Q: What surface of the target does the binder cover?

A: The target is a cytoplasmic protein from Salmonella enterica. The 90-residue, three-helix minibinder covers a helix and neighbouring strands, where hydrophobic side chains lie among charged ones. All structures and binding outcomes here are computed, not measured.

Q: These are the starting sequences.

Target: METERKNCLICGFPDVLVLLLDSHNIYQYHCPSCKDYYVTRSFISKISSLKLNEYLPLMNAASPDNKIMCFDYDGVNGIRIFYDDEIES

Binder: QQQTAAANAAEMEAHLEAQIKILDAKIKIASKSKSSSMRQAAKYYKNQRKKYKKFLAFKRKQNAKSPPQYSPSMQRLRRQRRQQRRLRQQ

In silico complex, binder last:
């Protein structure tokens, strides 16, 4: 299992555990504050252009139980932020 | 069973709408109080509602531009997780 330590992309919480998945195309952040979430590499490249960074912490903090938030970009003008069933590793 | 991208997008919008309704109720209660702390709470709830409304508007605009779909990376992860789940249940 490949891992690294980074600051949370959403709230900035320092030194959170990040799992590197799908040949580093997906990152699973384990933020103590924001809870667990997935982000794709393509979404990360778009985050500054989203102008939503002030709202993202609210989204993760309000997540439904037993759901994990996913931040994705489908490549055709398609920023997708959605809940999925909790995915076991 | 995993849901489609369109179903997940609809769930996100419904969740945001529900959070806004919760904040509306809190604002109504806090705004009726003469308490200084309740006035501050109402101000906080109004600010949070504004942020949720902006994000909901963004989501609706995104979904109107293109149909919701999973990226190739998310499709691979979802297939892999389904397969791993089946193997663990044997």
């Amino acid at each position: 299992m490949e891992t690294e330590r980074k600051n949370c992309l959403i709230c900035g919480f320092p030194d959170v555990l990040v799992l590197l998945l799908d040949s580093h195309n997906i990152y699973q952040y384990h933020c103590p504050s924001c809870k667990d979430y997935y982000v794709t590499r393509s979404f990360i490249s778009k985050i500054s252009s989203l102008k939503l960074n002030e709202y993202l912490p609210l989204m993760n903090a309000a997540s439904p139980d037993n759901k994990i938030m996913c931040f994705d970009y489908d490549g055709v003008n398609g920023i997708r932020i959605f809940y999925d069933d909790e995915i076991e590793s | 069973q995993q849901q489609t991208a369109a179903a997940n997008a609809a769930e996100m919008e419904a969740h945001l709408e529900a959070q806004i309704k919760i904040l509306d109720a809190k604002i109504k209660i806090a705004s009726k109080s003469k308490s200084s702390s309740m006035r501050q709470a109402a101000k906080y709830y109004k600010n949070q509602r504004k942020k949720y409304k902006k994000f909901l508007a963004f989501k609706r605009k995104q979904n109107a531009k293109s149909p919701p779909q999973y990226s190739p990376s998310m499709q691979r992860l979802r297939r892999q997780r389904r397969q791993q789940r089946r193997l663990r249940q044997q």

Each variant makes swaps in the incumbent, the best binder so far. Does Met12Trp with Gln69Asn bind better or worse?

A: Worse; predicted binding drops. Met12, in the first helix, rests against target Ile81, Phe82 and Tyr83. Tryptophan keeps Tyr83 and reaches Met69, but the pose shifts, perhaps to accommodate its bulk. In the binder's loop, Asn69 only grazes target Asp74, which glutamine lies against.

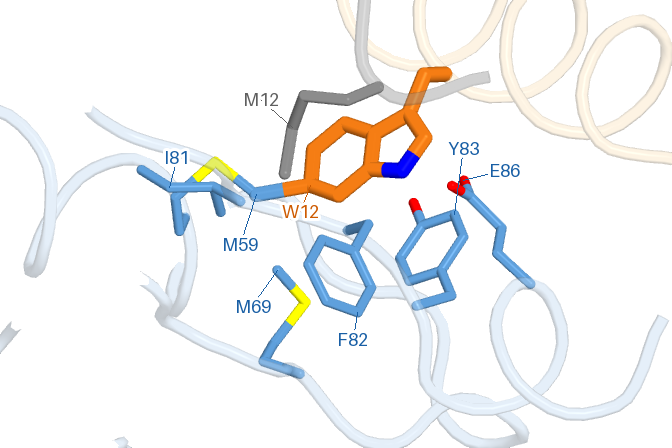
Met12Trp near target Met69, Ile81, Phe82 and Tyr83, with the old side chain gray, the new one orange and target residues blue. Here and below, any dashes link polar atoms that lie close in one sampled model; a bond that most other predictions lack is treated as absent in the text.

Q: Does Lys54His with Arg76Lys undermine what the incumbent does well?

A: Yes, it weakens predicted binding. His54, in the second helix, still touches target Tyr55, and Lys76, in the third, keeps the salt bridge to target Asp22. Binder Met74 loses target Phe82, but the contacts offer no clear explanation.

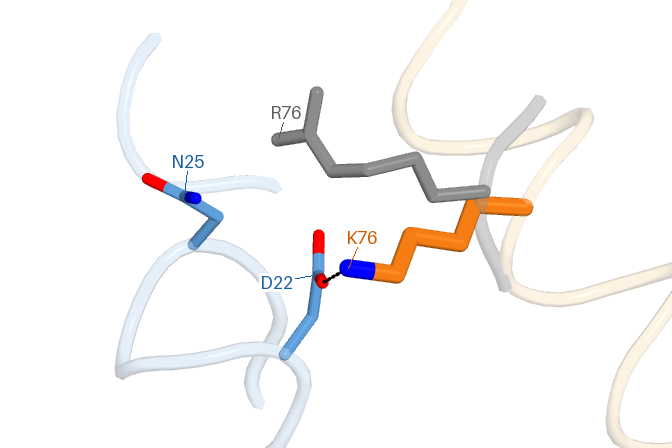
Arg76Lys beside target Asp22 and Asn25.

Q: True or false: Gln48Arg with Lys54Glu makes a weaker binder.

A: True, it is predicted to be weaker. Arg48 meets target Leu58 as glutamine does, and binder Glu54 adds a hydrogen bond to target Tyr55. The loss is unexplained, and an extra bond evidently guarantees nothing.

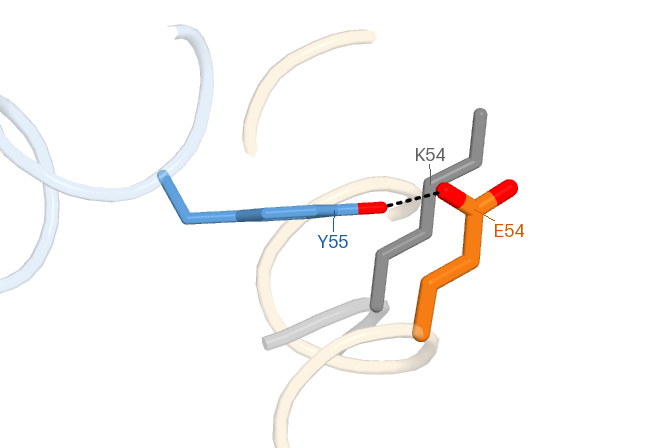
Lys54Glu beside target Tyr55.

Q: Following Gln62Met and Ser71Asp, how does the binder compare?

A: It fares far worse, with no reliable pose predicted. In the incumbent, Gln62 hydrogen-bonds to the backbone of target Ile79, and the loop's Ser71 to target Asp72. Methionine lacks the polar amide, and aspartate would put like charges together, so either could be responsible.

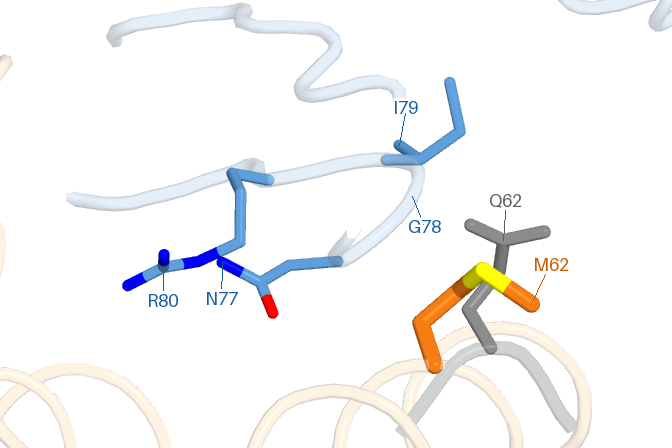
Gln62Met near target Asn77, Ile79 and Arg80.

Q: Would ordering Gln48Asn with Met74Phe give me a better binder?

A: Yes, a better one by prediction, and it becomes the incumbent. Met74, in the third helix, sits against target Thr40, Cys70, Asp72 and Phe82. Phenylalanine extends to Ile26 and Tyr38, suggesting that a broad ring fills this largely hydrophobic patch better. The shorter Asn48 leaves target Leu58 and just brushes Pro57. Neither swap is tested alone.

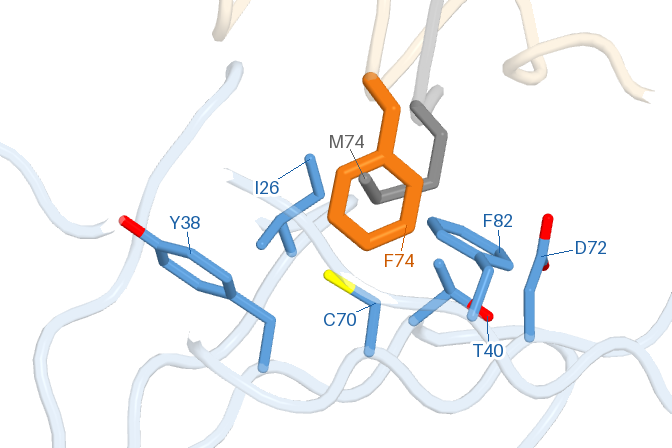
Met74Phe among target Ile26, Tyr38, Thr40, Cys70 and Phe82.

Q: Is the Tyr52Arg and Leu77Pro version better than the incumbent?

A: No, it is predicted to be far poorer, and has no dependable pose. The incumbent's Tyr52 covers target Leu58, and its Leu77 covers target Ile26 and Tyr38. Arginine brings charge to a hydrophobic contact, while proline may disrupt the third helix.

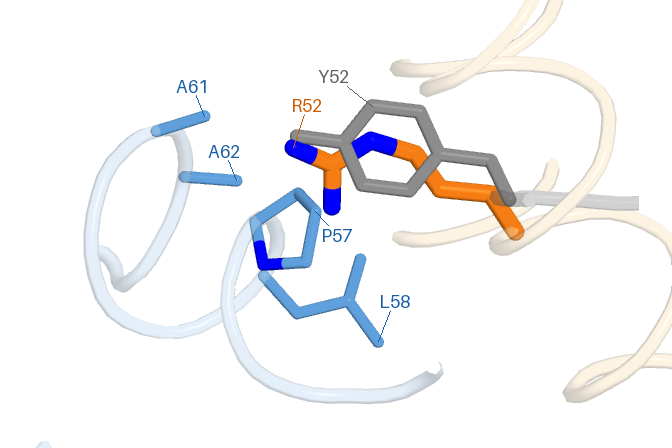
Tyr52Arg, laid onto the earlier pose, near target Pro57, Leu58 and Ala61.

Q: I'm considering Tyr52Leu with Phe74Met. Does it bind better or worse?

A: Worse, according to the prediction. Binder Leu52 keeps target Leu58 and adds Pro57, but returning to methionine at 74 gives up target Ile26 and Tyr38. That fits a useful role for the ring, though the paired swap prevents certainty.

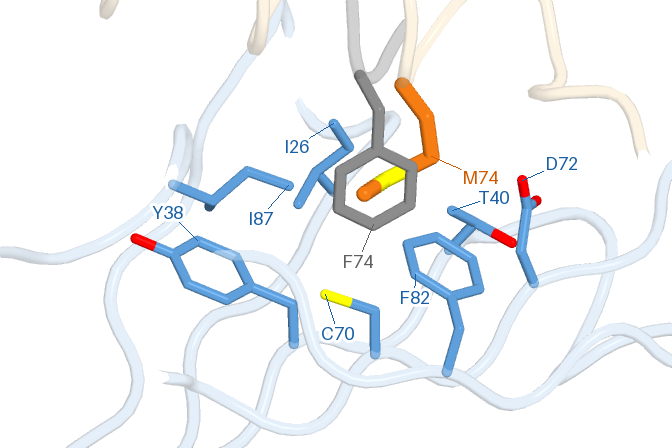
Phe74Met among target Ile26, Tyr38, Thr40 and Phe82.

Q: Does Lys51Leu with Tyr52Leu undermine the incumbent's binding?

A: No, it is predicted to build on it, and both swaps carry forward. Leu51 keeps lysine's contact with target Pro57 and adds Glu54, while binder Leu52 moves from target Leu58 to Pro57. Two leucines plausibly suit the nonpolar proline ring. Tyr52Leu appears in both a loss and a gain, so the accompanying swap matters.

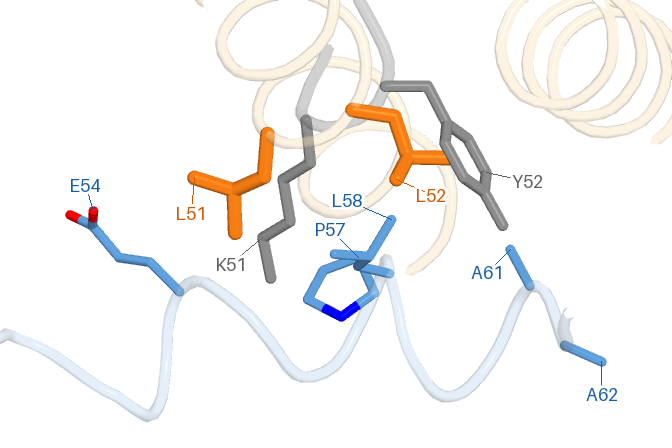
Lys51Leu and Tyr52Leu near target Glu54, Pro57 and Leu58.

Q: True or false: Gln19Tyr makes a weaker binder.

A: False, predicted binding strengthens, making this the incumbent. Both side chains reach from the first helix to target Ala61. With tyrosine, binder Leu16 and Leu52 also meet target Leu58, and Asn48 hydrogen-bonds to target Asn60. This lone swap earns the credit, perhaps because its large ring seats both helices better.

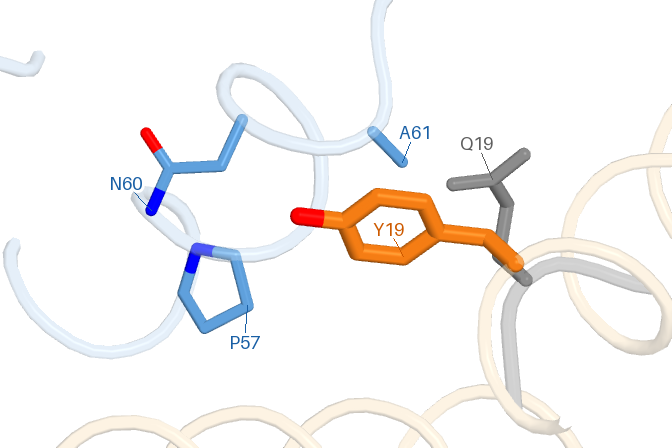
Gln19Tyr beside target Pro57, Asn60 and Ala61.

Q: Following Met12Glu and Lys59Val, how does the binder compare?

A: It is expected to bind far worse. Glu12 retains only target Phe82 from methionine's hydrophobic cluster, an unlikely home for a charge. In the second helix, Val59 cannot make lysine's hydrogen bond to the backbone of target Ile81 and has no lasting contact. The pose also shifts.

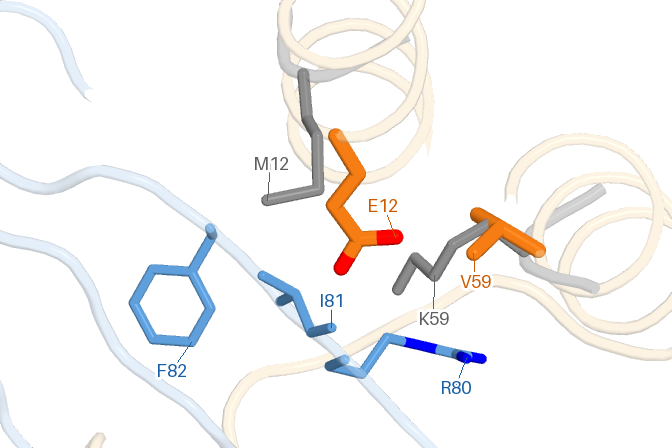
Met12Glu and Lys59Val near target Arg80, Ile81 and Phe82, with the old binder laid onto the new pose.

Q: Would ordering Tyr19His with Lys59Val give me a better binder?

A: No, a far worse one by prediction. His19 still touches target Ala61, though binder Leu16 loses target Leu58. Val59 scarcely reaches target Ile81, and the backbone bond is gone again, making it a shared suspect.

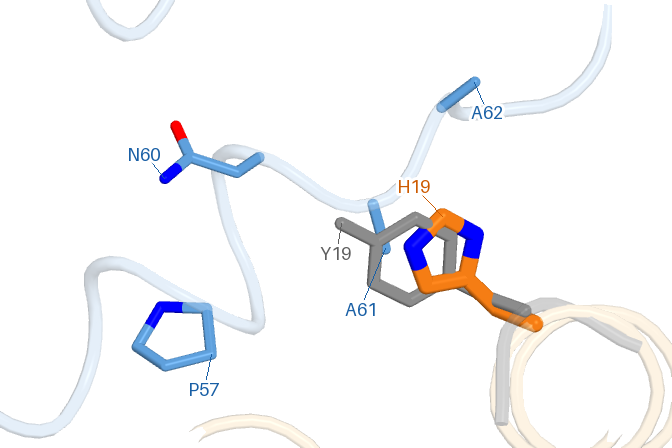
Tyr19His near target Asn60, Ala61 and Ala62.

Q: Is the His15Leu and Phe74Gln version the better binder?

A: No, its predicted binding is far poorer. His15, in the first helix, hydrogen-bonds to the backbone of target Ala61 and Ala62; leucine cannot, and lies against Tyr83 instead. Gln74 keeps target Phe82 and bonds to Asp84, but abandons the rest of the ring's patch. Both losses could matter.

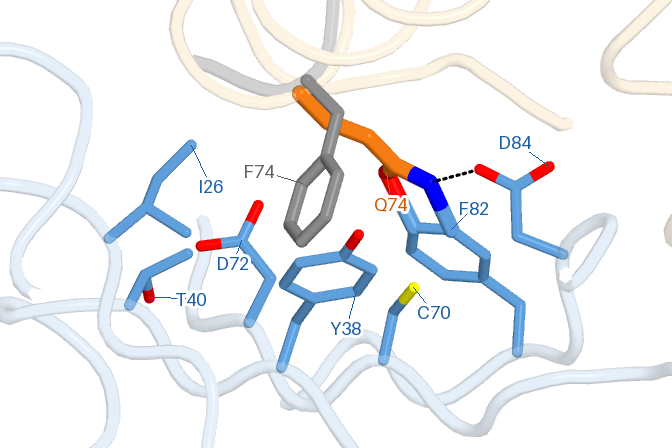
Phe74Gln near target Ile26, Tyr38, Phe82 and Asp84.

Q: Does Tyr19Ser with Arg76Ser bind better or worse?

A: Far worse; predicted binding falls sharply. Ser19 gains a hydrogen bond to the backbone of target Ala61, while binder His15 loses its own. Ser76 holds target Asp22 with a hydrogen bond in place of a salt bridge. These small side chains may sacrifice too much bulk and charge.

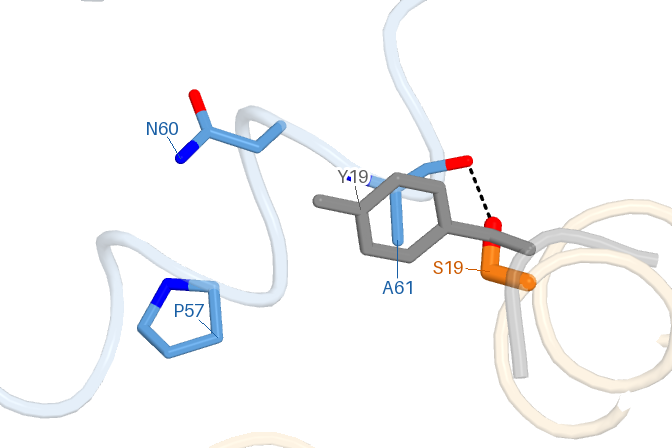
Tyr19Ser beside target Pro57, Asn60 and Ala61.

Q: Does Lys59Ile undermine what the incumbent does well?

A: Yes, severely in the prediction. Isoleucine touches target Ile81 but cannot bond to its backbone. The pose shifts, and binder Asn8 loses target Lys67. This swap stands alone and, with both valine variants, suggests that lysine's hydrogen bond anchors the binder in a way hydrophobic contact cannot.

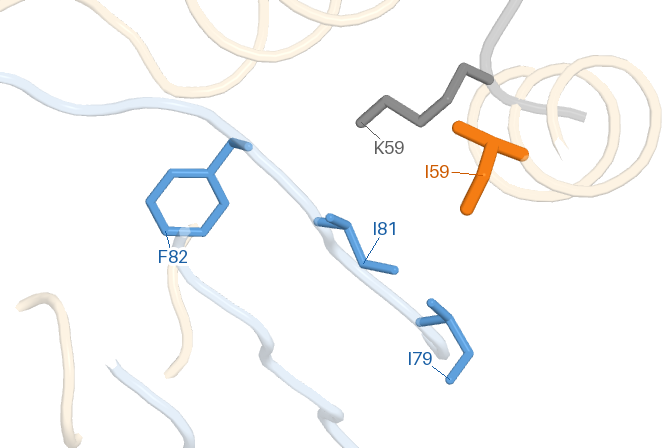
Lys59Ile beside target Ile79, Ile81 and Phe82.

Q: True or false: Leu51Met with Arg78Lys makes a weaker binder.

A: True, it is modelled as far weaker. Met51 keeps leucine's contacts with target Glu54 and Pro57. In the third helix, Arg78 forms salt bridges to target Asp84 and Asp85, whereas lysine holds only Asp84. Arginine's broad charged head may span the pair better, though its effect is not isolated.

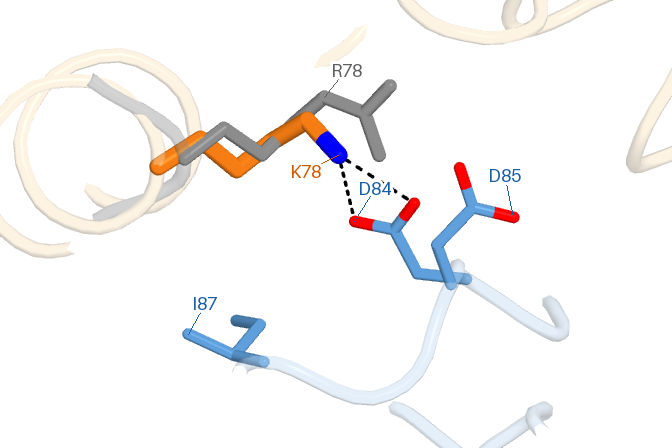
Arg78Lys near target Asp84, Asp85 and Ile87.

Q: Following Met12Leu and His15Asp, how does the binder compare?

A: It is predicted to bind far worse. Leu12 keeps most of methionine's contacts but loses target Phe82. Asp15 bonds to target Tyr83 instead of the Ala61 and Ala62 backbone, probably because a carboxylate cannot donate hydrogen bonds to carbonyls. Binder Asn8 and Glu11 also lose contacts with target Lys67.

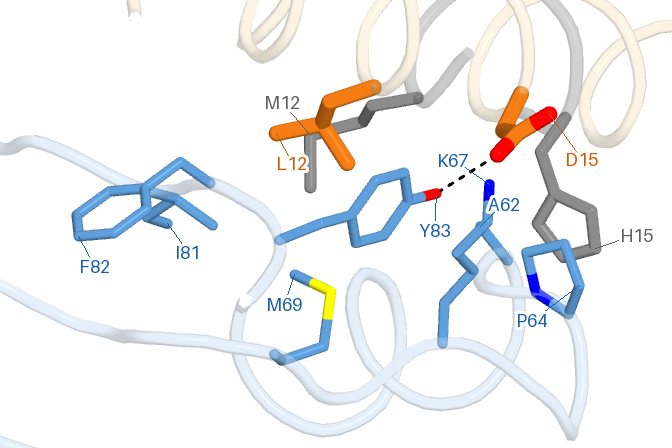
Met12Leu and His15Asp near target Ala62, Lys67, Phe82 and Tyr83.

Q: Which design comes out best?

A: The one carrying Gln19Tyr, Gln48Asn, Lys51Leu, Tyr52Leu and Met74Phe. It has a confidently modelled interface and is predicted to bind far better than the start.

Final binder: QQQTAAANAAEMEAHLEAYIKILDAKIKIASKSKSSSMRQAAKYYKNNRKLLKKFLAFKRKQNAKSPPQYSPSFQRLRRQRRQQRRLRQQ

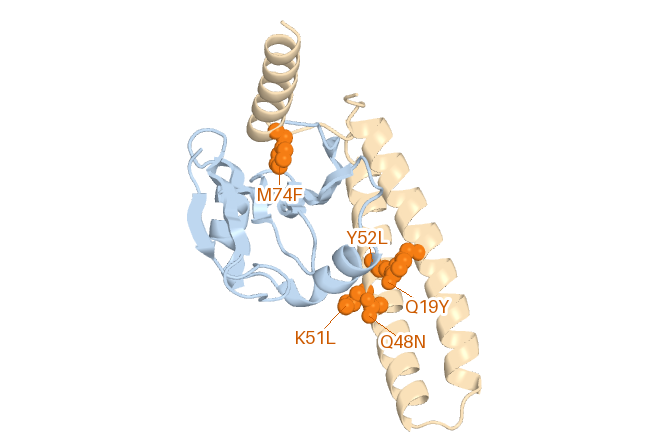
The final complex, with the target pale blue, the binder pale orange and side chains that differ from the start as orange spheres.

Q: What does this target want from a binder?

A: The predictions favor well-fitted nonpolar surfaces. On the binder, that means Phe74 and Leu77 over target Ile26 and Tyr38, Met12 against target Met69 and Ile81 through Tyr83, and Tyr19 with leucines at 51 and 52 along the target helix.

They also favor hydrogen bonds to the target's backbone from binder His15, Lys59 and Gln62, and arginines at 76 and 78 facing target Asp22 and the Asp84–Asp85 pair. Only Tyr19 and Lys59 have support from single swaps; the rest is inferred from pairs.

On the same evidence, avoid replacing those hydrogen-bond donors with hydrophobic side chains, putting charge on the nonpolar patches, placing an acid opposite target Asp72, or introducing proline within the third helix.